The target was a GIY-YIG nuclease family protein from Bacillales, possibly a single domain of it, and the binder was a nanobody, numbered here sequentially along its chain. All structures and binding changes were computed predictions, and none was confirmed by measurement.

Target sequence: MREIDLLSFLDLFSSKVKGSLFLRGMKTNIETLRMDNSFIEEIKNECGIYYFIQDEQIVYVGRALPSVGLKSRILNQINAFGDTKWDTVINDNKTEIGVIIFEDFDQWYFISALEHFLIEKLERPIFNKRC

Starting nanobody: QVQLVESGGGLVQAGGSLRLSCAASGLTVSTYTMGWFRQAPGKEREFVAAINNFGYTGYADSVKGRFTISRDNSKNTQYLQMNSLKPEDTAVYYCAARDGILLRDEGRYKYWGQGTQVTVSS

The starting design sat against a target helix and a neighboring strand. From CDR2, Asn53 hydrogen-bonded to the backbone of target Gly25, while Phe54 and Tyr56 reached the helix. From CDR3, Ile101 paired backbone to backbone with target Leu23, and Leu102 lay between helix and strand. Binder Arg104, Asp105 and Arg108 met target Asp11, Ser20 and Phe22, respectively. Each mutant was built on the best design so far, called the baseline.

## Mutant 1: Y56M

Binder Tyr56 lay against Ile4, Leu7, Ser8 and Asp11 of the target helix and hydrogen-bonded to Asp11. Predicted binding after Y56M was far worse than the baseline's. No reliable pose emerged. In this setting, a flexible methionine probably could not make up for the ring and its hydroxyl.

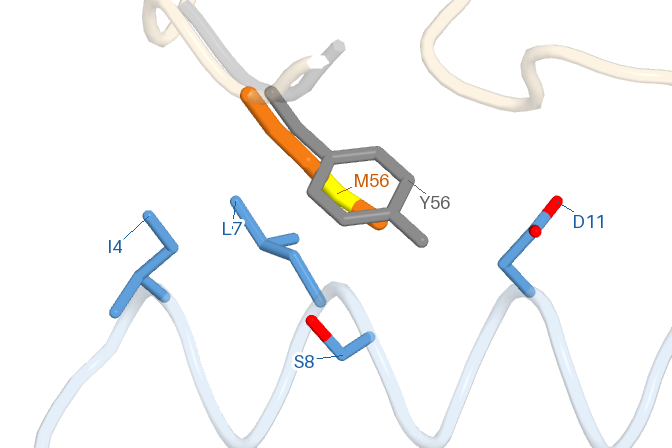
Y56M beside target Ile4, Leu7, Ser8 and Asp11, with the old side chain gray, the new one orange and target residues blue. Only one of the repeated predictions is pictured each time, with dashes for its possible hydrogen bonds; the text goes by what most predictions agree on, which may be fewer bonds.

## Mutant 2: Y56W, R104Y, D105E

These edits replaced the binder's helix-facing Tyr56, Arg104 with its salt bridge to target Asp11, and Asp105 with its hydrogen bond to target Ser20. By the model's reckoning, this was a weaker binder than the baseline. Its placement was uncertain. Disturbing several polar contacts together may have hurt, but no single edit could be blamed.

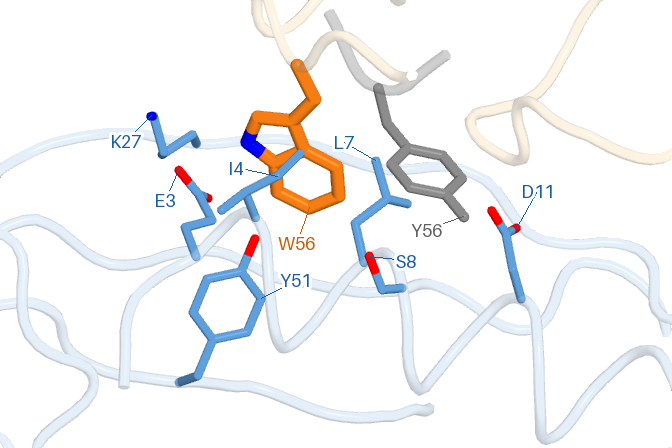
Y56W with target residues including Ile4, Leu7, Ser8 and Asp11.

## Mutant 3: D99R, L102V, R104N

In CDR3, Asp99 had no lasting target contact, Leu102 touched target Leu10, Ser14, Leu21 and Leu23, and Arg104 paired with Asp11. The model indicated impaired binding. It gave no dependable pose. Valine may have been too short for the hydrophobic patch, and asparagine could not form a salt bridge, but their effects were not separated.

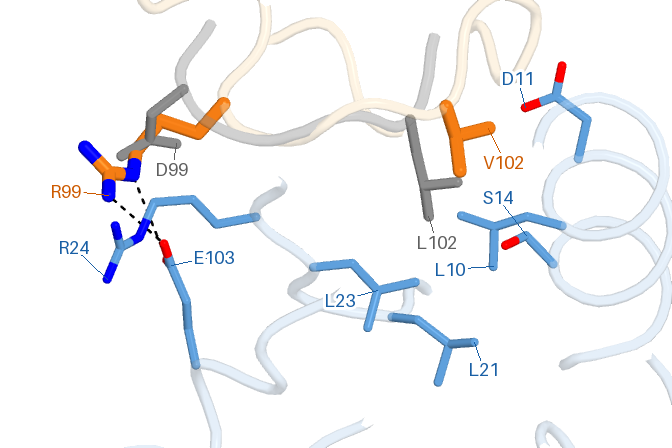
L102V and D99R with target residues including Leu10, Ser14, Leu21, Leu23 and Arg24.

## Mutant 4: F54H

Binder Phe54 rested on target Leu7, Gly25 and Met26. Binding after F54H was predicted to fall far below the baseline's. The complex could not be placed with confidence. Histidine's smaller, more polar ring probably suited this largely nonpolar surface poorly.

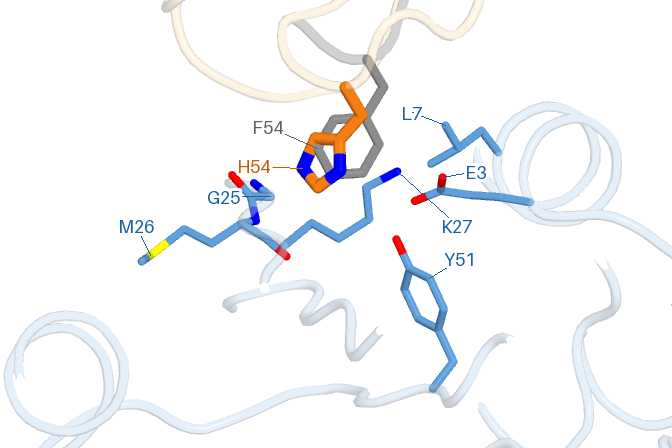
F54H with target residues including Leu7, Gly25, Met26 and Lys27.

## Mutant 5: N53Y

Binder Asn53 hydrogen-bonded to the backbone of target Gly25. The model judged the N53Y mutant a stronger binder, and it became the baseline. Tyr53 kept a hydrogen bond to that backbone and also lay against Gly25, although binder Ile101 lost touch with target Leu10. Glycine leaves a strand's surface exposed, and covering it with a ring likely helped.

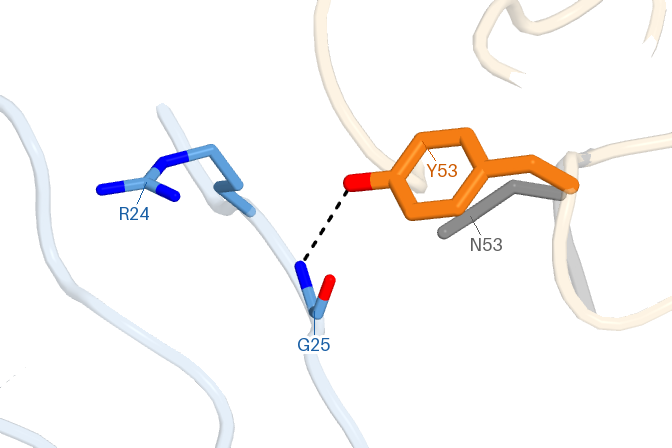
N53Y beside target Arg24 and Gly25.

## Mutant 6: Y56M

With Tyr53 in place, binder Tyr56 still lay along the target helix and bonded to Asp11. The prediction for Y56M was severely impaired binding. No trustworthy pose was found, so Tyr53 apparently did not offset the loss of those contacts.

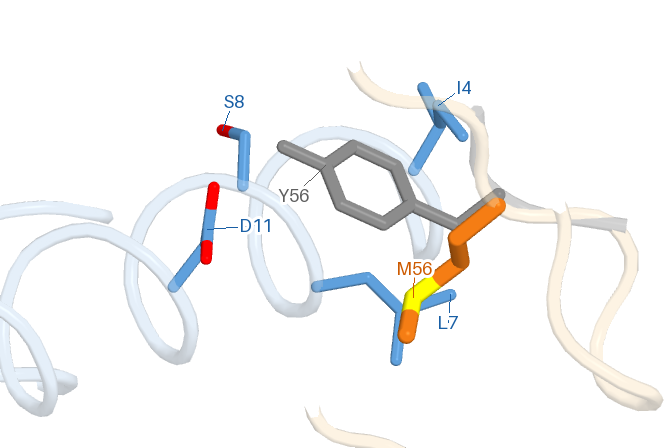
Y56M overlaid on the baseline's pose, with target Ile4, Leu7, Ser8 and Asp11.

## Mutant 7: F54L, G100Y, I101T

Binder Phe54 now touched target Glu3, Leu7, Gly25, Met26 and Lys27. Binder Gly100 grazed target Leu23 and Arg24, and Ile101 both contacted and backbone-paired with Leu23. Modelled binding after these edits was much worse than the baseline's. The pose was unresolved. Reduced hydrophobic cover at 54 and 101 or crowding at 100 could each have contributed.

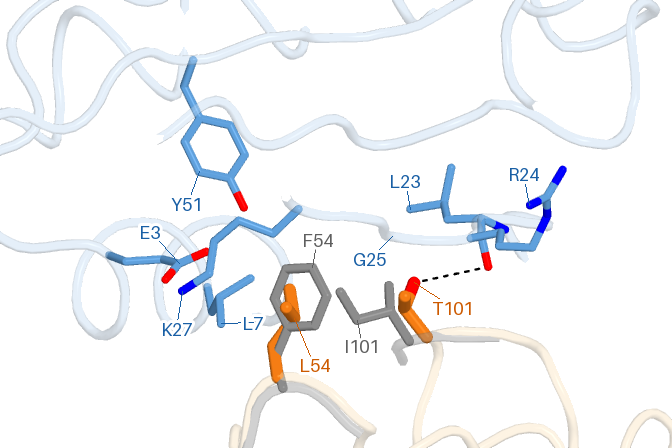
F54L and I101T with target residues including Leu7, Leu23 and Gly25.

## Mutant 8: D99R

Asp99 in CDR3 made no consistent contact with the target. By the model's estimate, the D99R mutant bound about as well as the baseline, which was retained. Arg99 found no regular partner either, which probably explained why reversing the charge mattered little here.

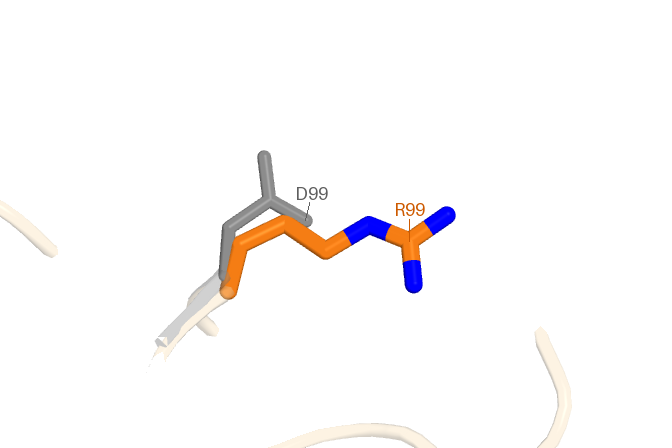
D99R, with no target residue near enough to draw.

## Mutant 9: Y56S

This edit swapped binder Tyr56, which spanned the target helix from Ile4 to Asp11, for a small polar residue. The model pointed to greatly impaired binding. It settled on no clear pose. Serine kept a hydroxyl but presumably lacked the reach and bulk to cover the helix.

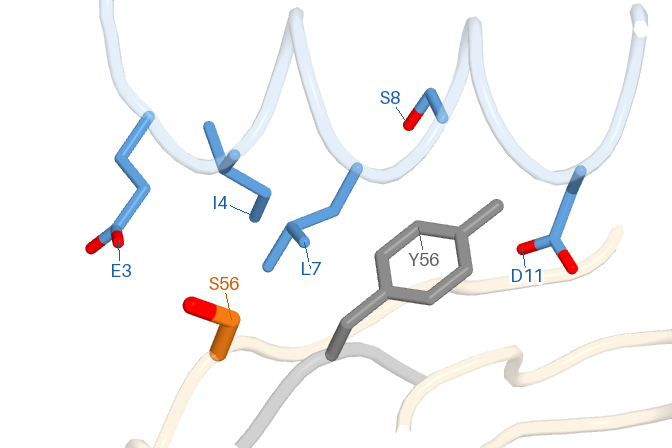
Y56S with target Glu3, Ile4, Leu7, Ser8 and Asp11.

## Mutant 10: R104L, D105A, R108Q

Binder Arg104 formed the salt bridge to target Asp11, Asp105 bonded to Ser20, and Arg108 leaned on Ser20 and Phe22. Predicted binding after these edits was on par with the baseline's, and they were not kept.

Target Asp11 now took hydrogen bonds from the backbones of binder Leu103 and Leu104, touched Leu102 and Leu104, and just brushed Ala105. Binder Gln108 met target Ser20 and bonded to the Leu21 backbone. Meanwhile, binder Tyr56 lost its bond to Asp11, and Leu102 left target Ser14. Gains and losses seemed to cancel, suggesting that backbone bonds could stand in for the salt bridge.

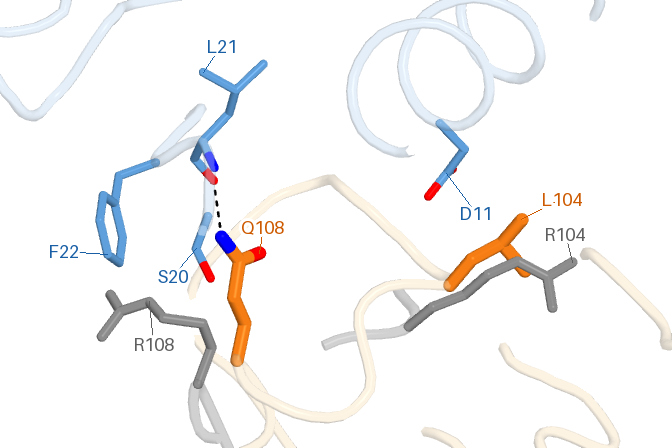
R108Q and R104L with target Asp11, Ser20, Leu21 and Phe22.

## Mutant 11: Y56F

This edit removed only the hydroxyl of binder Tyr56, which bonded to target Asp11 while the ring lay on the helix. The model rated the Y56F mutant a far weaker binder than the baseline. No convincing pose remained. The hydroxyl apparently mattered while the CDR3 sequence was unchanged.

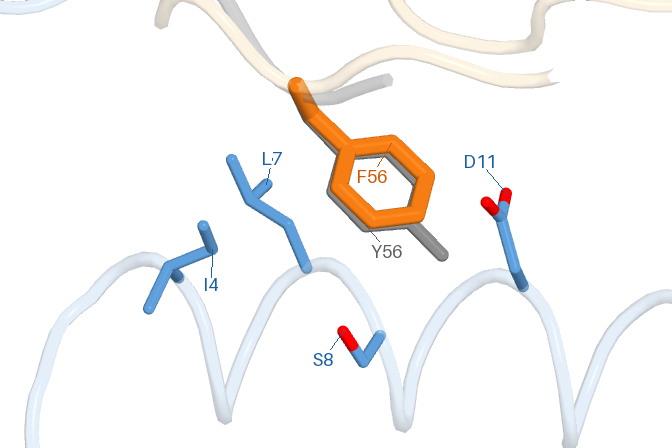
Y56F with target Ile4, Leu7, Ser8 and Asp11.

## Mutant 12: I101A

Binder Ile101 sat against target Leu23 and shared a backbone hydrogen bond with it. The computed result for I101A was sharply impaired binding. The pose was indeterminate. Alanine could in principle keep the backbone bond, so the missing hydrophobic bulk was the likelier cause.

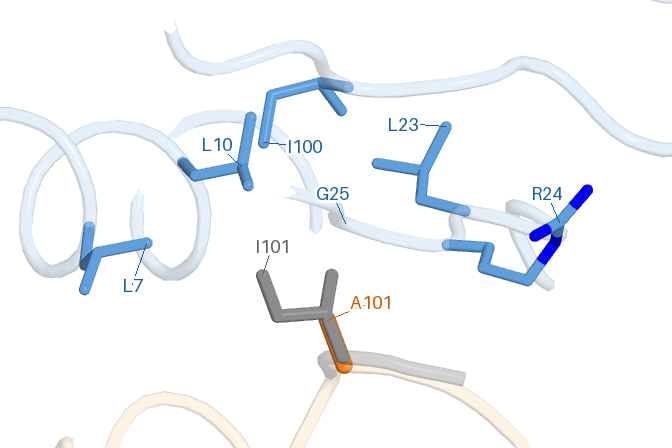
I101A overlaid on the baseline's pose, with target residues including Leu7, Leu10, Leu23 and Gly25.

## Mutant 13: Y56M, R98Q, R108T

Binder Tyr56 held its helix contacts and its bond to target Asp11, Arg98 skimmed target Leu21, and Arg108 rested on Ser20 and Phe22. Binding after these edits was predicted to be far better than the baseline's, and all were carried forward.

Met56 lay on target Leu7 and Ser8, Thr108 touched Phe22, and Gln98 had no persistent contact. Target Asp11 gained contact with binder Leu102 and hydrogen bonds from the backbones of Leu103 and Arg104. Since Y56M alone had fared badly, the result evidently depended on one or both arginine edits. Mutant 10 had also replaced Arg108 and shown similar backbone bonds, so CDR3 may have resettled around Asp11 and made the tyrosine dispensable.

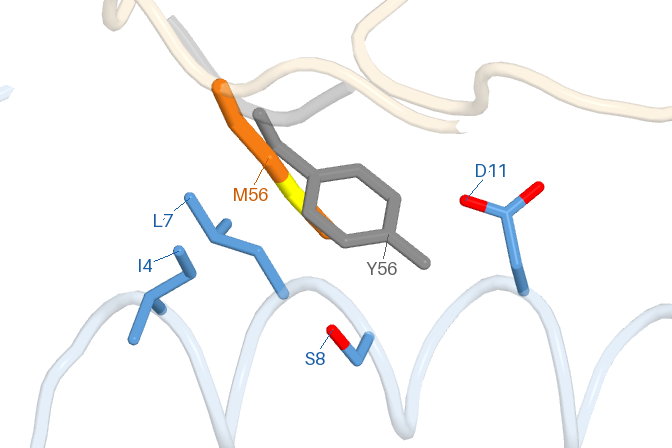
Y56M beside target Ile4, Leu7, Ser8 and Asp11.

## Mutant 14: D99R

In this baseline, binder Asp99 only brushed target Arg24. By the model's reckoning, the D99R mutant was a stronger binder, and it became the baseline. Arg99 also just brushed Arg24, so the contacts did not explain why a previously neutral edit now helped.

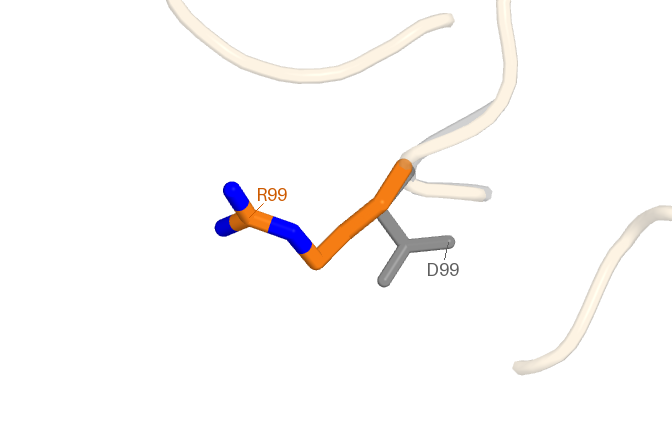
D99R, with no target residue within drawing range.

## Mutant 15: I101L

Binder Ile101 now touched target Leu7 and Leu23 and retained its backbone pairing with Leu23. The model reported impaired binding for I101L. Leu101 kept the backbone bond but traded the packing against both leucines for Gly25. With size unchanged, isoleucine's branching near the backbone probably gave the better fit.

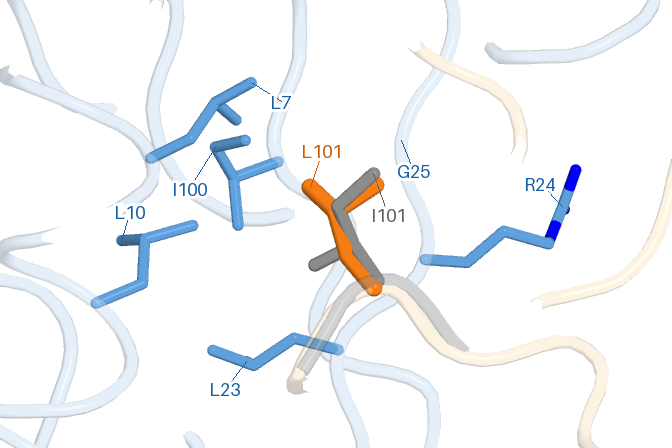
I101L with target residues including Leu7, Leu23 and Gly25.

## Mutant 16: F54I, M56D, L103Y

Binder Phe54 bridged the target's helix and strand, Met56 lay on Leu7 and Ser8, and the Leu103 backbone bonded to Asp11. Computed binding after these edits was far worse than the baseline's.

Ile54 reached only target Leu7, Asp56 grazed Ile4 and Leu7, and Tyr103 had no stable contact. Binder Leu102 lost target Ser14 and Leu21, Arg104 exchanged its backbone bond to Asp11 for a salt bridge, and Asp105 settled against Ser20. Lost packing and an acid near the acidic helix were plausible causes, though no edit was isolated.

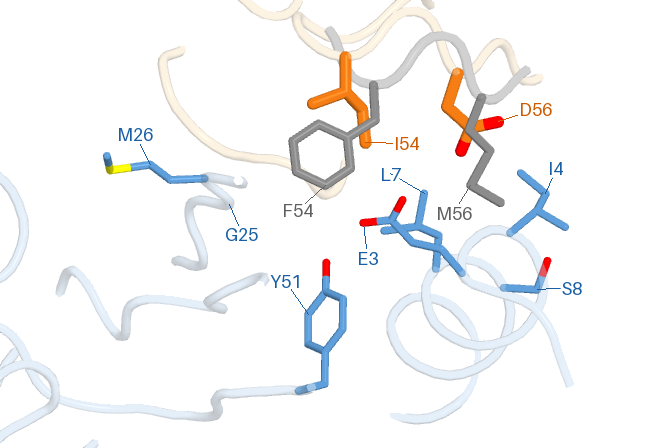
F54I and M56D with target residues including Ile4, Leu7, Ser8, Gly25 and Met26.

## The final design

Mutant 14 was the best overall, carrying N53Y, Y56M, R98Q, D99R and R108T. It had a confidently modelled interface and was predicted to bind far better than the starting design.

Final nanobody: QVQLVESGGGLVQAGGSLRLSCAASGLTVSTYTMGWFRQAPGKEREFVAAINYFGMTGYADSVKGRFTISRDNSKNTQYLQMNSLKPEDTAVYYCAAQRGILLRDEGTYKYWGQGTQVTVSS

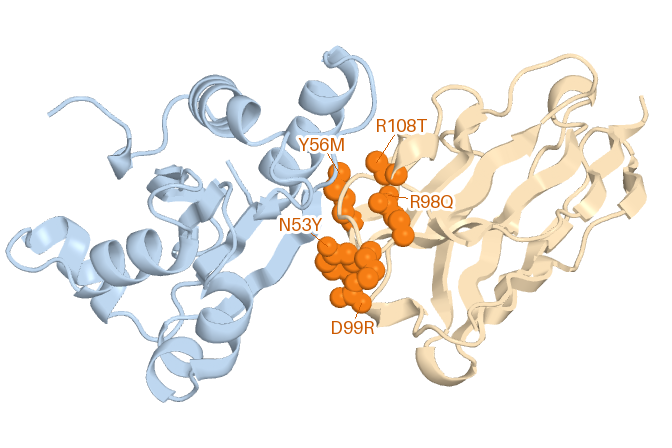
The final complex, with the target pale blue, the binder pale orange and side chains that differ from the start as orange spheres.

## What the target wanted

The predictions favored hydrophobic cover between the target's helix and strand. Binder Phe54 supplied a nonpolar ring over Leu7, Gly25 and Met26, and Tyr53 both covered and hydrogen-bonded to Gly25. Position 101 did best as isoleucine, backbone-paired with target Leu23, while Leu102 filled the patch around Leu10, Leu21 and Leu23.

Target Asp11 appeared to need hydrogen-bond partners, either Tyr56 with the Arg104 salt bridge or the binder backbone at 103 and 104. Methionine at 56 was favored only together with Gln98 and Thr108, and arginine at 99 helped only in that background. At the edge, binder Asp105 bonded to target Ser20 and Thr108 rested on Phe22.

The predictions argued against smaller or more polar residues at 54, shrinking or reshaping Ile101, and replacing Tyr56 on its own.